# Reading the interface between a minibinder and a histidine kinase

Oily side chains tend to hide from water, while charged ones give it up reluctantly. This site, on a histidine kinase from Spirochaetales (possibly a single domain of it), mixes both kinds across helices and loops, so a binder has to negotiate with both. Every structure and outcome here is predicted by computer, and no binding was measured.

The target sequence: MGENVPVLLVEDDDALRLGLRDYLQQRGYVVLVASDGVGAIKHLLDHKVALVVTDYRMPALGGEYWIRFLQTFCPTLPVLVTSSFLRHGIAVPFPVIYKPCEFRDVEERIREMLAAAPSAGAGDPGGSCER

The starting minibinder, 94 residues long: LEEELKEAKDQADIFENLEKNYPKDFKPYAGLLAKYKEVRAKLLASEDDEELFKKYKKEFKKVVKEIAEIIAKKLAELAKTLTKEELKAIFKAN

Backbone model:
Amino acid sequence: MGENVPVLLVEDDDALRLGLRDYLQQRGYVVLVASDGVGAIKHLLDHKVALVVTDYRMPALGGEYWIRFLQTFCPTLPVLVTSSFLRHGIAVPFPVIYKPCEFRDVEERIREMLAAAPSAGAGDPGGSCER
Amino acid sequence: LEEELKEAKDQADIFENLEKNYPKDFKPYAGLLAKYKEVRAKLLASEDDEELFKKYKKEFKKVVKEIAEIIAKKLAELAKTLTKEELKAIFKAN
Repeated sequence: MGENVPVLLVEDDDALRLGLRDYLQQRGYVVLVASDGVGAIKHLLDHKVALVVTDYRMPALGGEYWIRFLQTFCPTLPVLVTSSFLRHGIAVPFPVIYKPCEFRDVEERIREMLAAAPSAGAGDPGGSCER
Repeated sequence: LEEELKEAKDQADIFENLEKNYPKDFKPYAGLLAKYKEVRAKLLASEDDEELFKKYKKEFKKVVKEIAEIIAKKLAELAKTLTKEELKAIFKAN
């Protein structure tokens, strides 16, 4: 069912990652978590994902590569970026919530984005990545 | 330490898979994976000697950083040409 398609949360801070995961789970979301770009890509290769919530700064395969990966391999996947600060004119082609932020504000944005998302390629059991 | 070892193994697996699929491109880095394995083994064998452990932990972090930088550069070069199947092969655990 589309309601059970997981949200992927990518955050390197353990407290934020687990706290937001728990908050979203209590509100009925299925949540996959990753602490870096390697784990995030593995999830996207193995699972269909409805939306990604991701920090821009990550210790492995983060930043510009991570954004390019999402644009190239998952072009229809909704992405919400969380960031305490985007540095030096780095533009991201995705919506941004700036830290600090409340978990309820992150969820509200997730709901808005999921409600607006067009149907992705139906019938692909392997995941959201299209290439 | 255990989290660092897991993260390093994930990166080493990706490096190994890239080396297998693009051997000419990885020729300048010949021996780097072997160096990683050597330093990892020395780090794990040195747990009872604090000075030796600190030495090998420093060497371990250095070799892992080099591996990570090479992976990032290569994946950036490949981003427009990789298929999903090729990407799965690169990210496969070993």

Each step makes substitutions in the baseline, the best binder so far, and is compared with it.

## Helices 4 and 5 and the target's nonpolar patch

Step 1. True or false: L to Q at position 87, with K to R at position 88, strengthens binding. Binder L87 rests against target L45, F69 and F73, while K88 grazes L45.

Result: False; predicted binding weakens, and no reliable pose emerges. A polar amide probably suits this oily patch poorly, though R88 may share the blame.

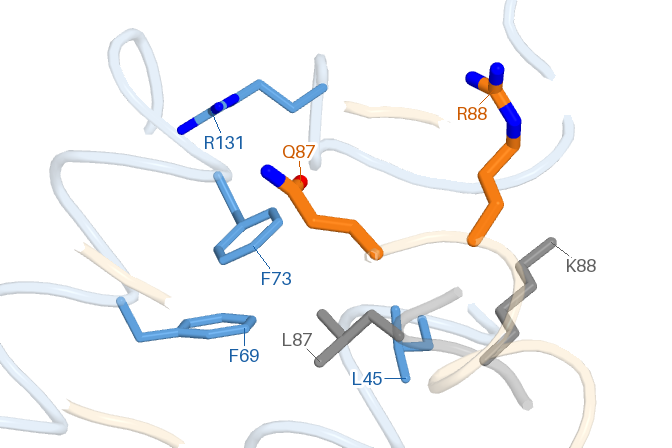
L to Q at 87 and K to R at 88, overlaid on the baseline pose near target L45, F69 and F73, with old side chains gray, new ones orange and target residues blue. These views use one predicted model apiece and draw its polar contacts as dashes; the discussion ignores those that don't recur across predictions.

Step 2. Is A to Q at position 76 tolerated without loss of affinity? The alanine just brushes target Y65 and R68.

Result: Yes, predicted affinity is about unchanged, and the baseline stays. Glutamine reaches target L61 and Y65, so extra contact alone need not help.

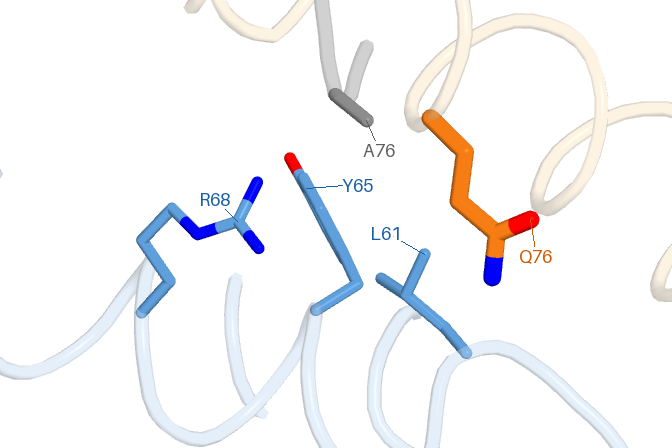
A to Q at 76, with target L61, Y65 and R68.

Step 3. Do L to N at position 87 and F to M at position 91 make the binder stickier? Beside L87's patch, binder F91 covers target V38, I41 and L45.

Result: No, it is predicted to be less sticky, with no dependable placement. Short, polar asparagine is a plausible culprit, but the substitutions are not separated.

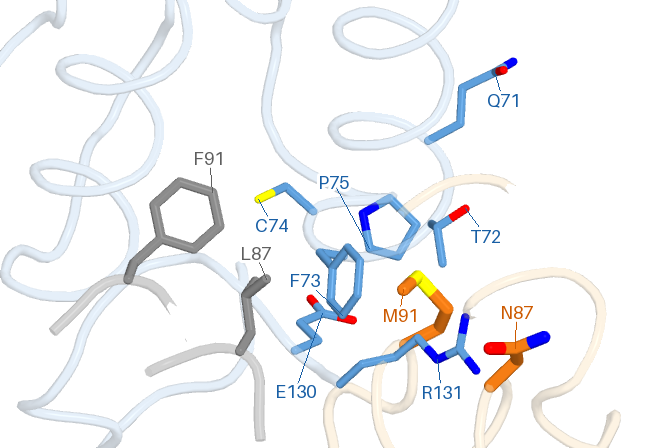
L to N at 87 and F to M at 91, overlaid on the baseline pose, with target T72, F73 and R131.

Step 4. Does F to H at position 91 compromise recognition? This alone replaces the ring lying on target V38, I41 and L45.

Result: Yes, predicted recognition suffers and the pose becomes uncertain. Histidine is also a ring, but its polar nitrogens probably fit poorly among these hydrocarbons.

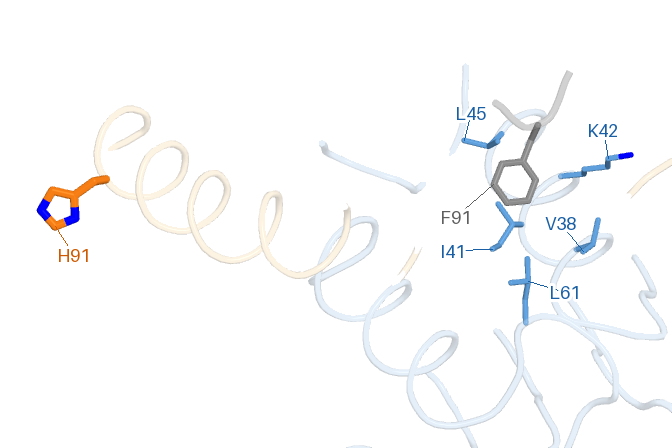
F to H at 91, overlaid on the baseline pose near target V38, I41 and L45.

Step 5. How does binding compare after L to F at both positions 75 and 87? Binder L75 touches target L61 and Y65, and L87 meets L45, F69 and F73.

Result: Modelled binding is weaker, without a trustworthy pose. Both positions remain nonpolar, which suggests that shape matters at one or both.

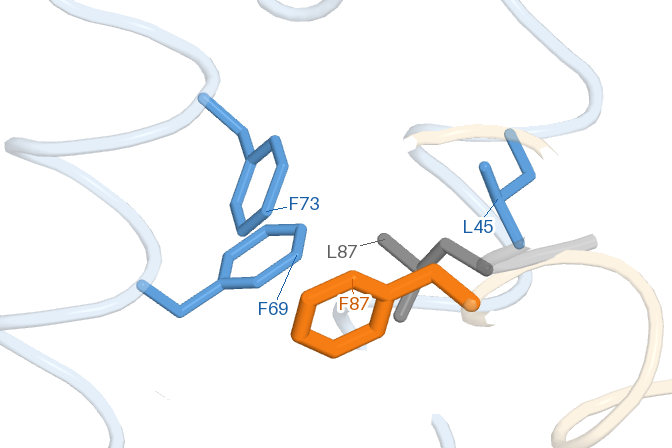
L to F at 87, with target L45, F69 and F73.

Step 6. A to I at position 76, with L to F at position 87: keep or toss? A76 skims target Y65 and R68, while L87 sits on its nonpolar patch.

Result: Toss; predicted binding worsens and the placement is doubtful. F87 recurs from step 5, hinting at crowding, though it is never tested alone.

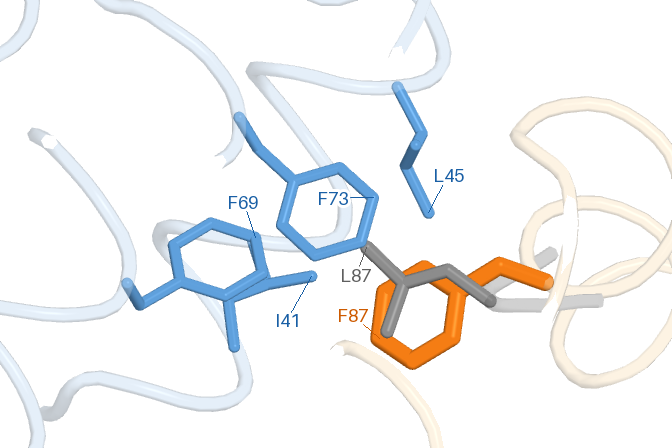
L to F at 87, with target I41, L45, F69 and F73.

Step 7. True or false: L to M at position 87, with F to Q at position 91, strengthens binding. The original residues both touch target L45 and its nonpolar neighbours.

Result: False; computed binding weakens, with no convincing pose. Glutamine may repeat histidine's polarity problem, leaving methionine's own effect unknown.

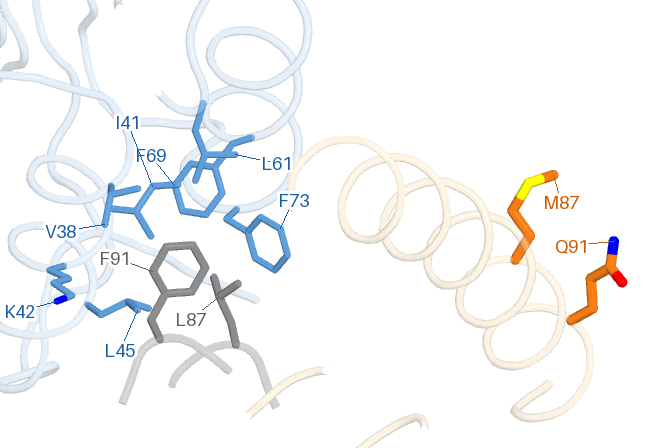
L to M at 87 and F to Q at 91, overlaid on the baseline pose near target V38, I41, L45 and F69.

Step 8. Is L to D at position 75 tolerated? The leucine lies against target L61 and Y65.

Result: No, predicted affinity falls and the binder finds no settled position. Burying a carboxylate there probably costs hydration with no opposite charge to compensate.

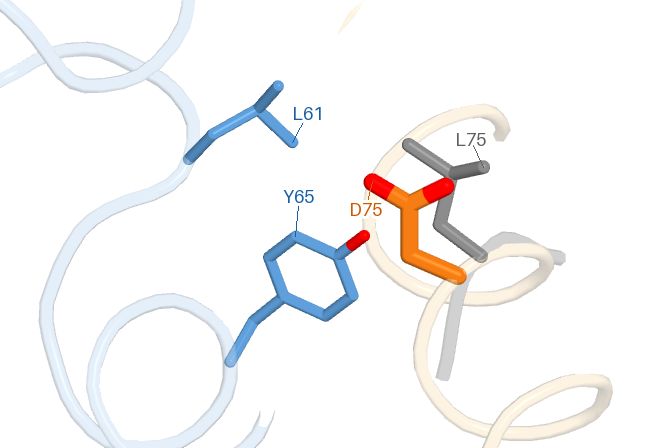
L to D at 75, overlaid on the baseline pose near target L61 and Y65.

Step 9. Do K to D at position 84 and K to L at position 88 make the binder stickier? K84 hydrogen-bonds to the backbone of target C129, and K88 grazes L45.

Result: No, the model makes it less sticky and cannot place it confidently. Aspartate might be repelled by target E130, but either substitution could be responsible.

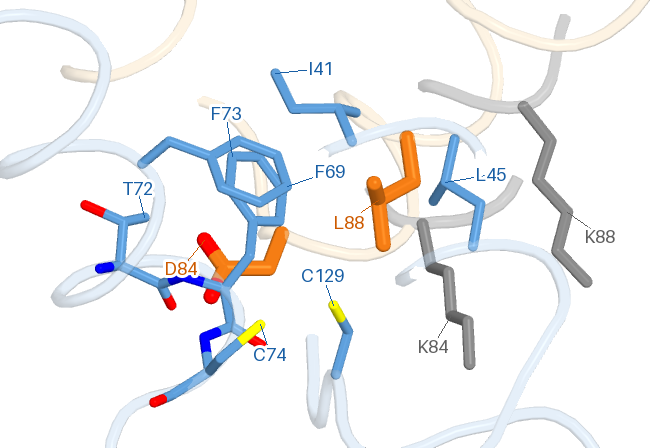
K to D at 84 and K to L at 88, overlaid on the baseline pose near target L45, F73 and C129.

Step 10. Do Q to A at position 11 and L to E at position 87 compromise recognition? Q11 lightly touches target A60, and L87 contacts L45, F69 and F73.

Result: Yes, predicted recognition declines, leaving the pose unresolved. A charge pressed into the oily patch is the likelier cause.

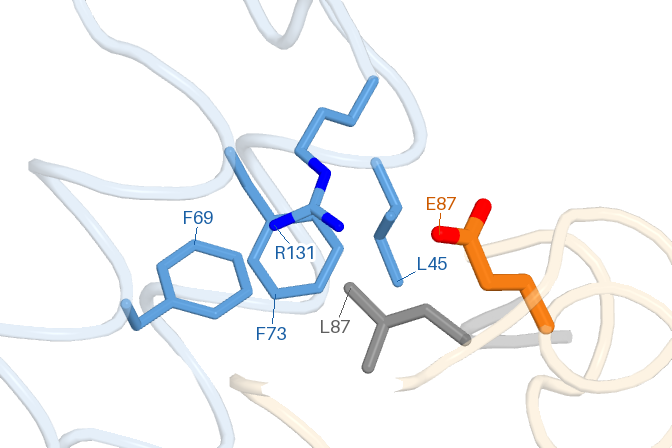
L to E at 87, overlaid on the baseline pose near target L45, F69 and F73.

Step 11. How does the binder fare with L to W at position 87 and F to I at position 91? The original pair spans the patch from target V38 to F73.

Result: It is expected to bind more weakly, and no clear pose forms. Tryptophan may be too bulky, or branched isoleucine may fit badly.

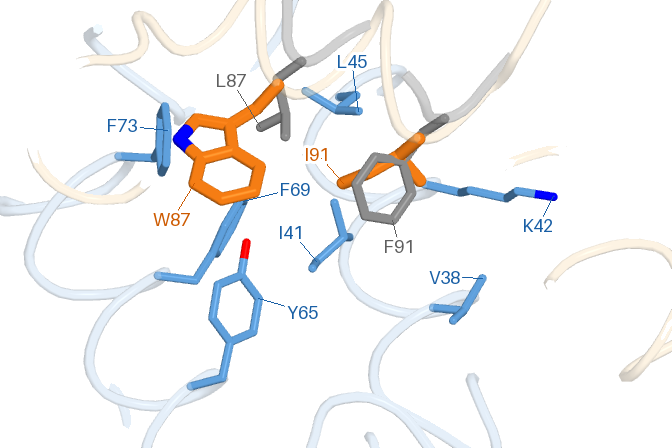
L to W at 87 and F to I at 91, overlaid on the baseline pose near target V38, L45, F69 and F73.

## Helix 1 and the target's charged rim

Step 12. E to S at position 7: keep or toss? The glutamate sits near target D36, another negative charge.

Result: Keep; predicted binding improves, making this the baseline. Serine hydrogen-bonds to D36, apparently turning repulsion into attraction.

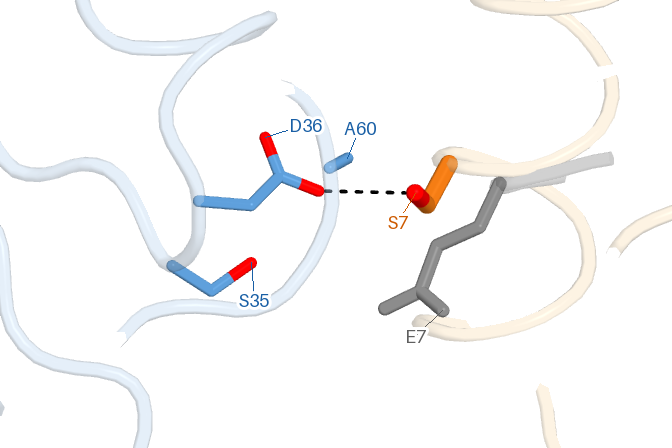
E to S at 7, with target S35, D36 and A60.

## The target's loops, tail and neighbouring helices

Step 13. True or false: A to L at position 76, with K to V at position 84, strengthens binding. A76 brushes target Y65 and R68, and K84 leans on C129.

Result: True, computed binding improves, and both carry forward. L76 contacts target E64, Y65 and R68. V84 lies along target C129, E130 and R131, forming a backbone-to-backbone hydrogen bond with R131, while binder L82 loses its own bond to that residue. Valine may let the target's tail settle closer, although the credit cannot be divided.

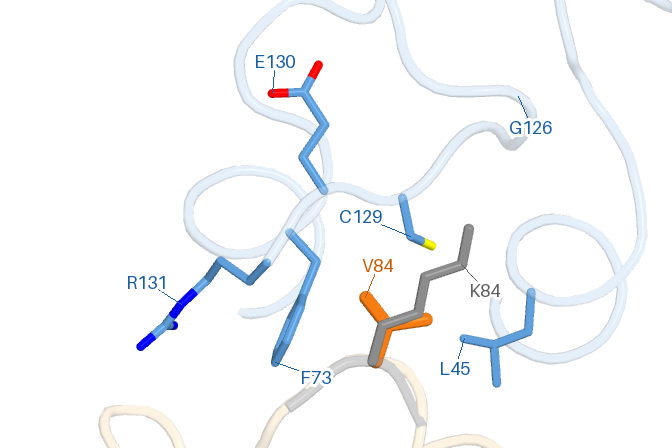
K to V at 84, with target C129, E130 and R131.

Step 14. Are A to S at position 68 and L back to A at position 76 tolerated? Binder A68 barely reaches target L61, while L76 touches E64, Y65 and R68.

Result: Yes, predicted affinity even rises, and this becomes the baseline. A76 retains contact with target Y65, and S68 skims target P59, A60 and L61. These contacts do not explain the gain, but leucine at 76 appears dispensable.

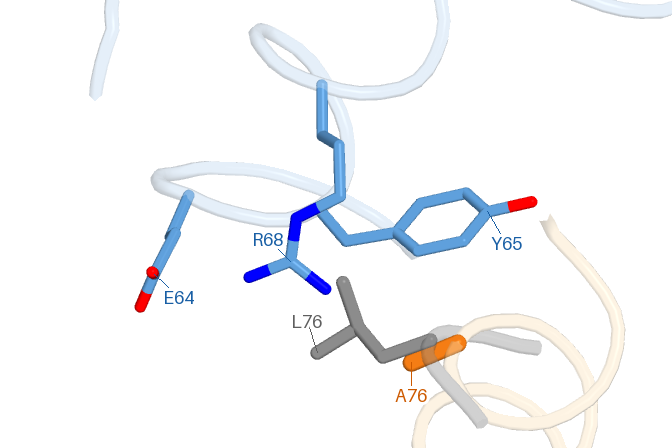
L to A at 76, with target E64, Y65 and R68.

Step 15. Do E to K at position 3 and F to M at position 91 make the binder stickier? E3 grazes target R17 and S35, and F91 now touches V38, I41, K42, L45 and L61.

Result: Yes, it is predicted to be stickier, and both join the baseline. K3 forms a salt bridge with target D14, despite positive R17 nearby, while M91 keeps V38 and I41. Binder S68 now hydrogen-bonds to the backbone of target P59 and L61. Binder A72 gains contact with L61, and L75 leaves L61 and Y65.

The salt bridge or this reseating could explain the gain. Methionine's acceptability here also points to N87 as the trouble in step 3.

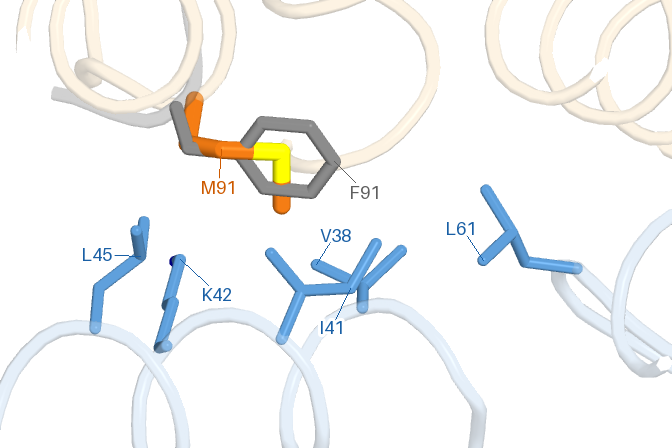
F to M at 91, with target V38, I41, K42, L45 and L61.

Step 16. Do A to V at position 76 and M to V at position 91 compromise recognition? A76 now rests on target Y65 and R68, and M91 on V38 and I41.

Result: Yes, modelled recognition worsens, so both are dropped. V76 adds target F69, V91 shifts to I41, K42 and L45, and binder K88 pairs with target D46. However, binder S68 loses its bond to P59, A72 leaves L61, and L75 leaves F69. The branched valines may unseat helix 4.

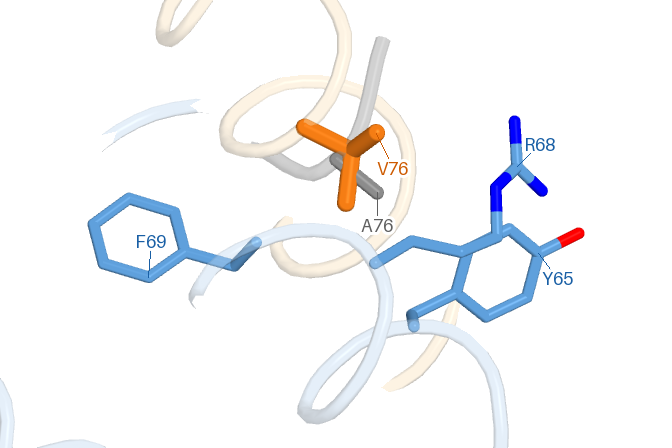
A to V at 76, with target Y65, R68 and F69.

Step 17. How does binding compare after K to V at position 73 and V to Y at position 84? K73 lies against target Y65, and V84 against E130 and R131.

Result: Predicted binding is far weaker, and the baseline stands. V73 makes no steady contact. Y84 touches target L45 and C129 and hydrogen-bonds to their backbones and that of L44. Binder L75 trades target F69 for L61, M91 gains L45, and S68 loses its bond to L61. Tyrosine may disturb the tail, or losing lysine's reach may be costly.

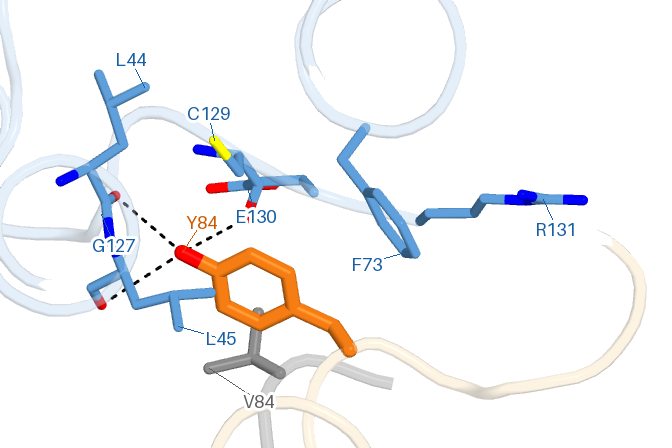
V to Y at 84, with target L44, L45, C129, E130 and R131.

## What this target wants

The best design comes from step 15, with a confidently modelled interface and far better predicted binding than the start. It carries K3, S7, S68, V84 and M91.

Its sequence: LEKELKSAKDQADIFENLEKNYPKDFKPYAGLLAKYKEVRAKLLASEDDEELFKKYKKEFKKVVKEISEIIAKKLAELAKTLTVEELKAIMKAN

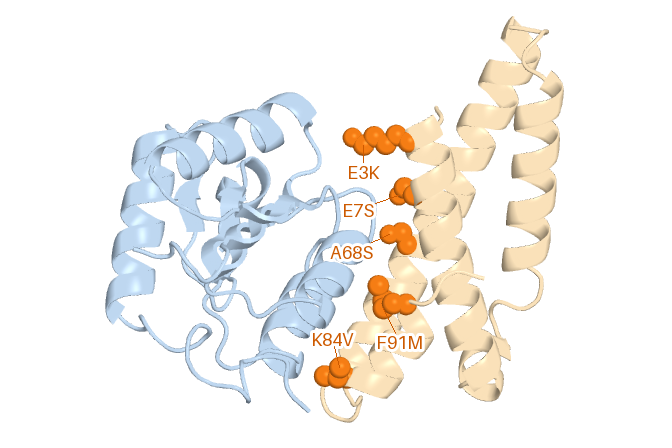
The final complex, with the target pale blue, the binder pale orange and side chains that differ from the start as orange spheres.

The predictions favor a nonpolar core of binder L87 against target I41, L45, F69 and F73, methionine or phenylalanine at 91 against V38 and I41, and leucine at 75. Every variant replacing L87 fares worse, though each has a second substitution. Binder I14, I71, A72, A79 and L82 extend the packing, and alanine suffices at 76.

At the rim, the preferred design pairs binder K3 with target D14 and binder D10 with target K42. Neutral serine suits position 7, although its bond to target D36 is not evident in the final model. Binder S68 bonds to the target's loop backbone, K73 rests on target Y65, and V84 and the backbones of A79 and K80 hold the target's tail.

The predictions disfavor negative charge at binder positions 7 and 75 and histidine at 91. Less certainly, they warn against polar or bulky residues at 87, and against valine at 73 combined with tyrosine at 84.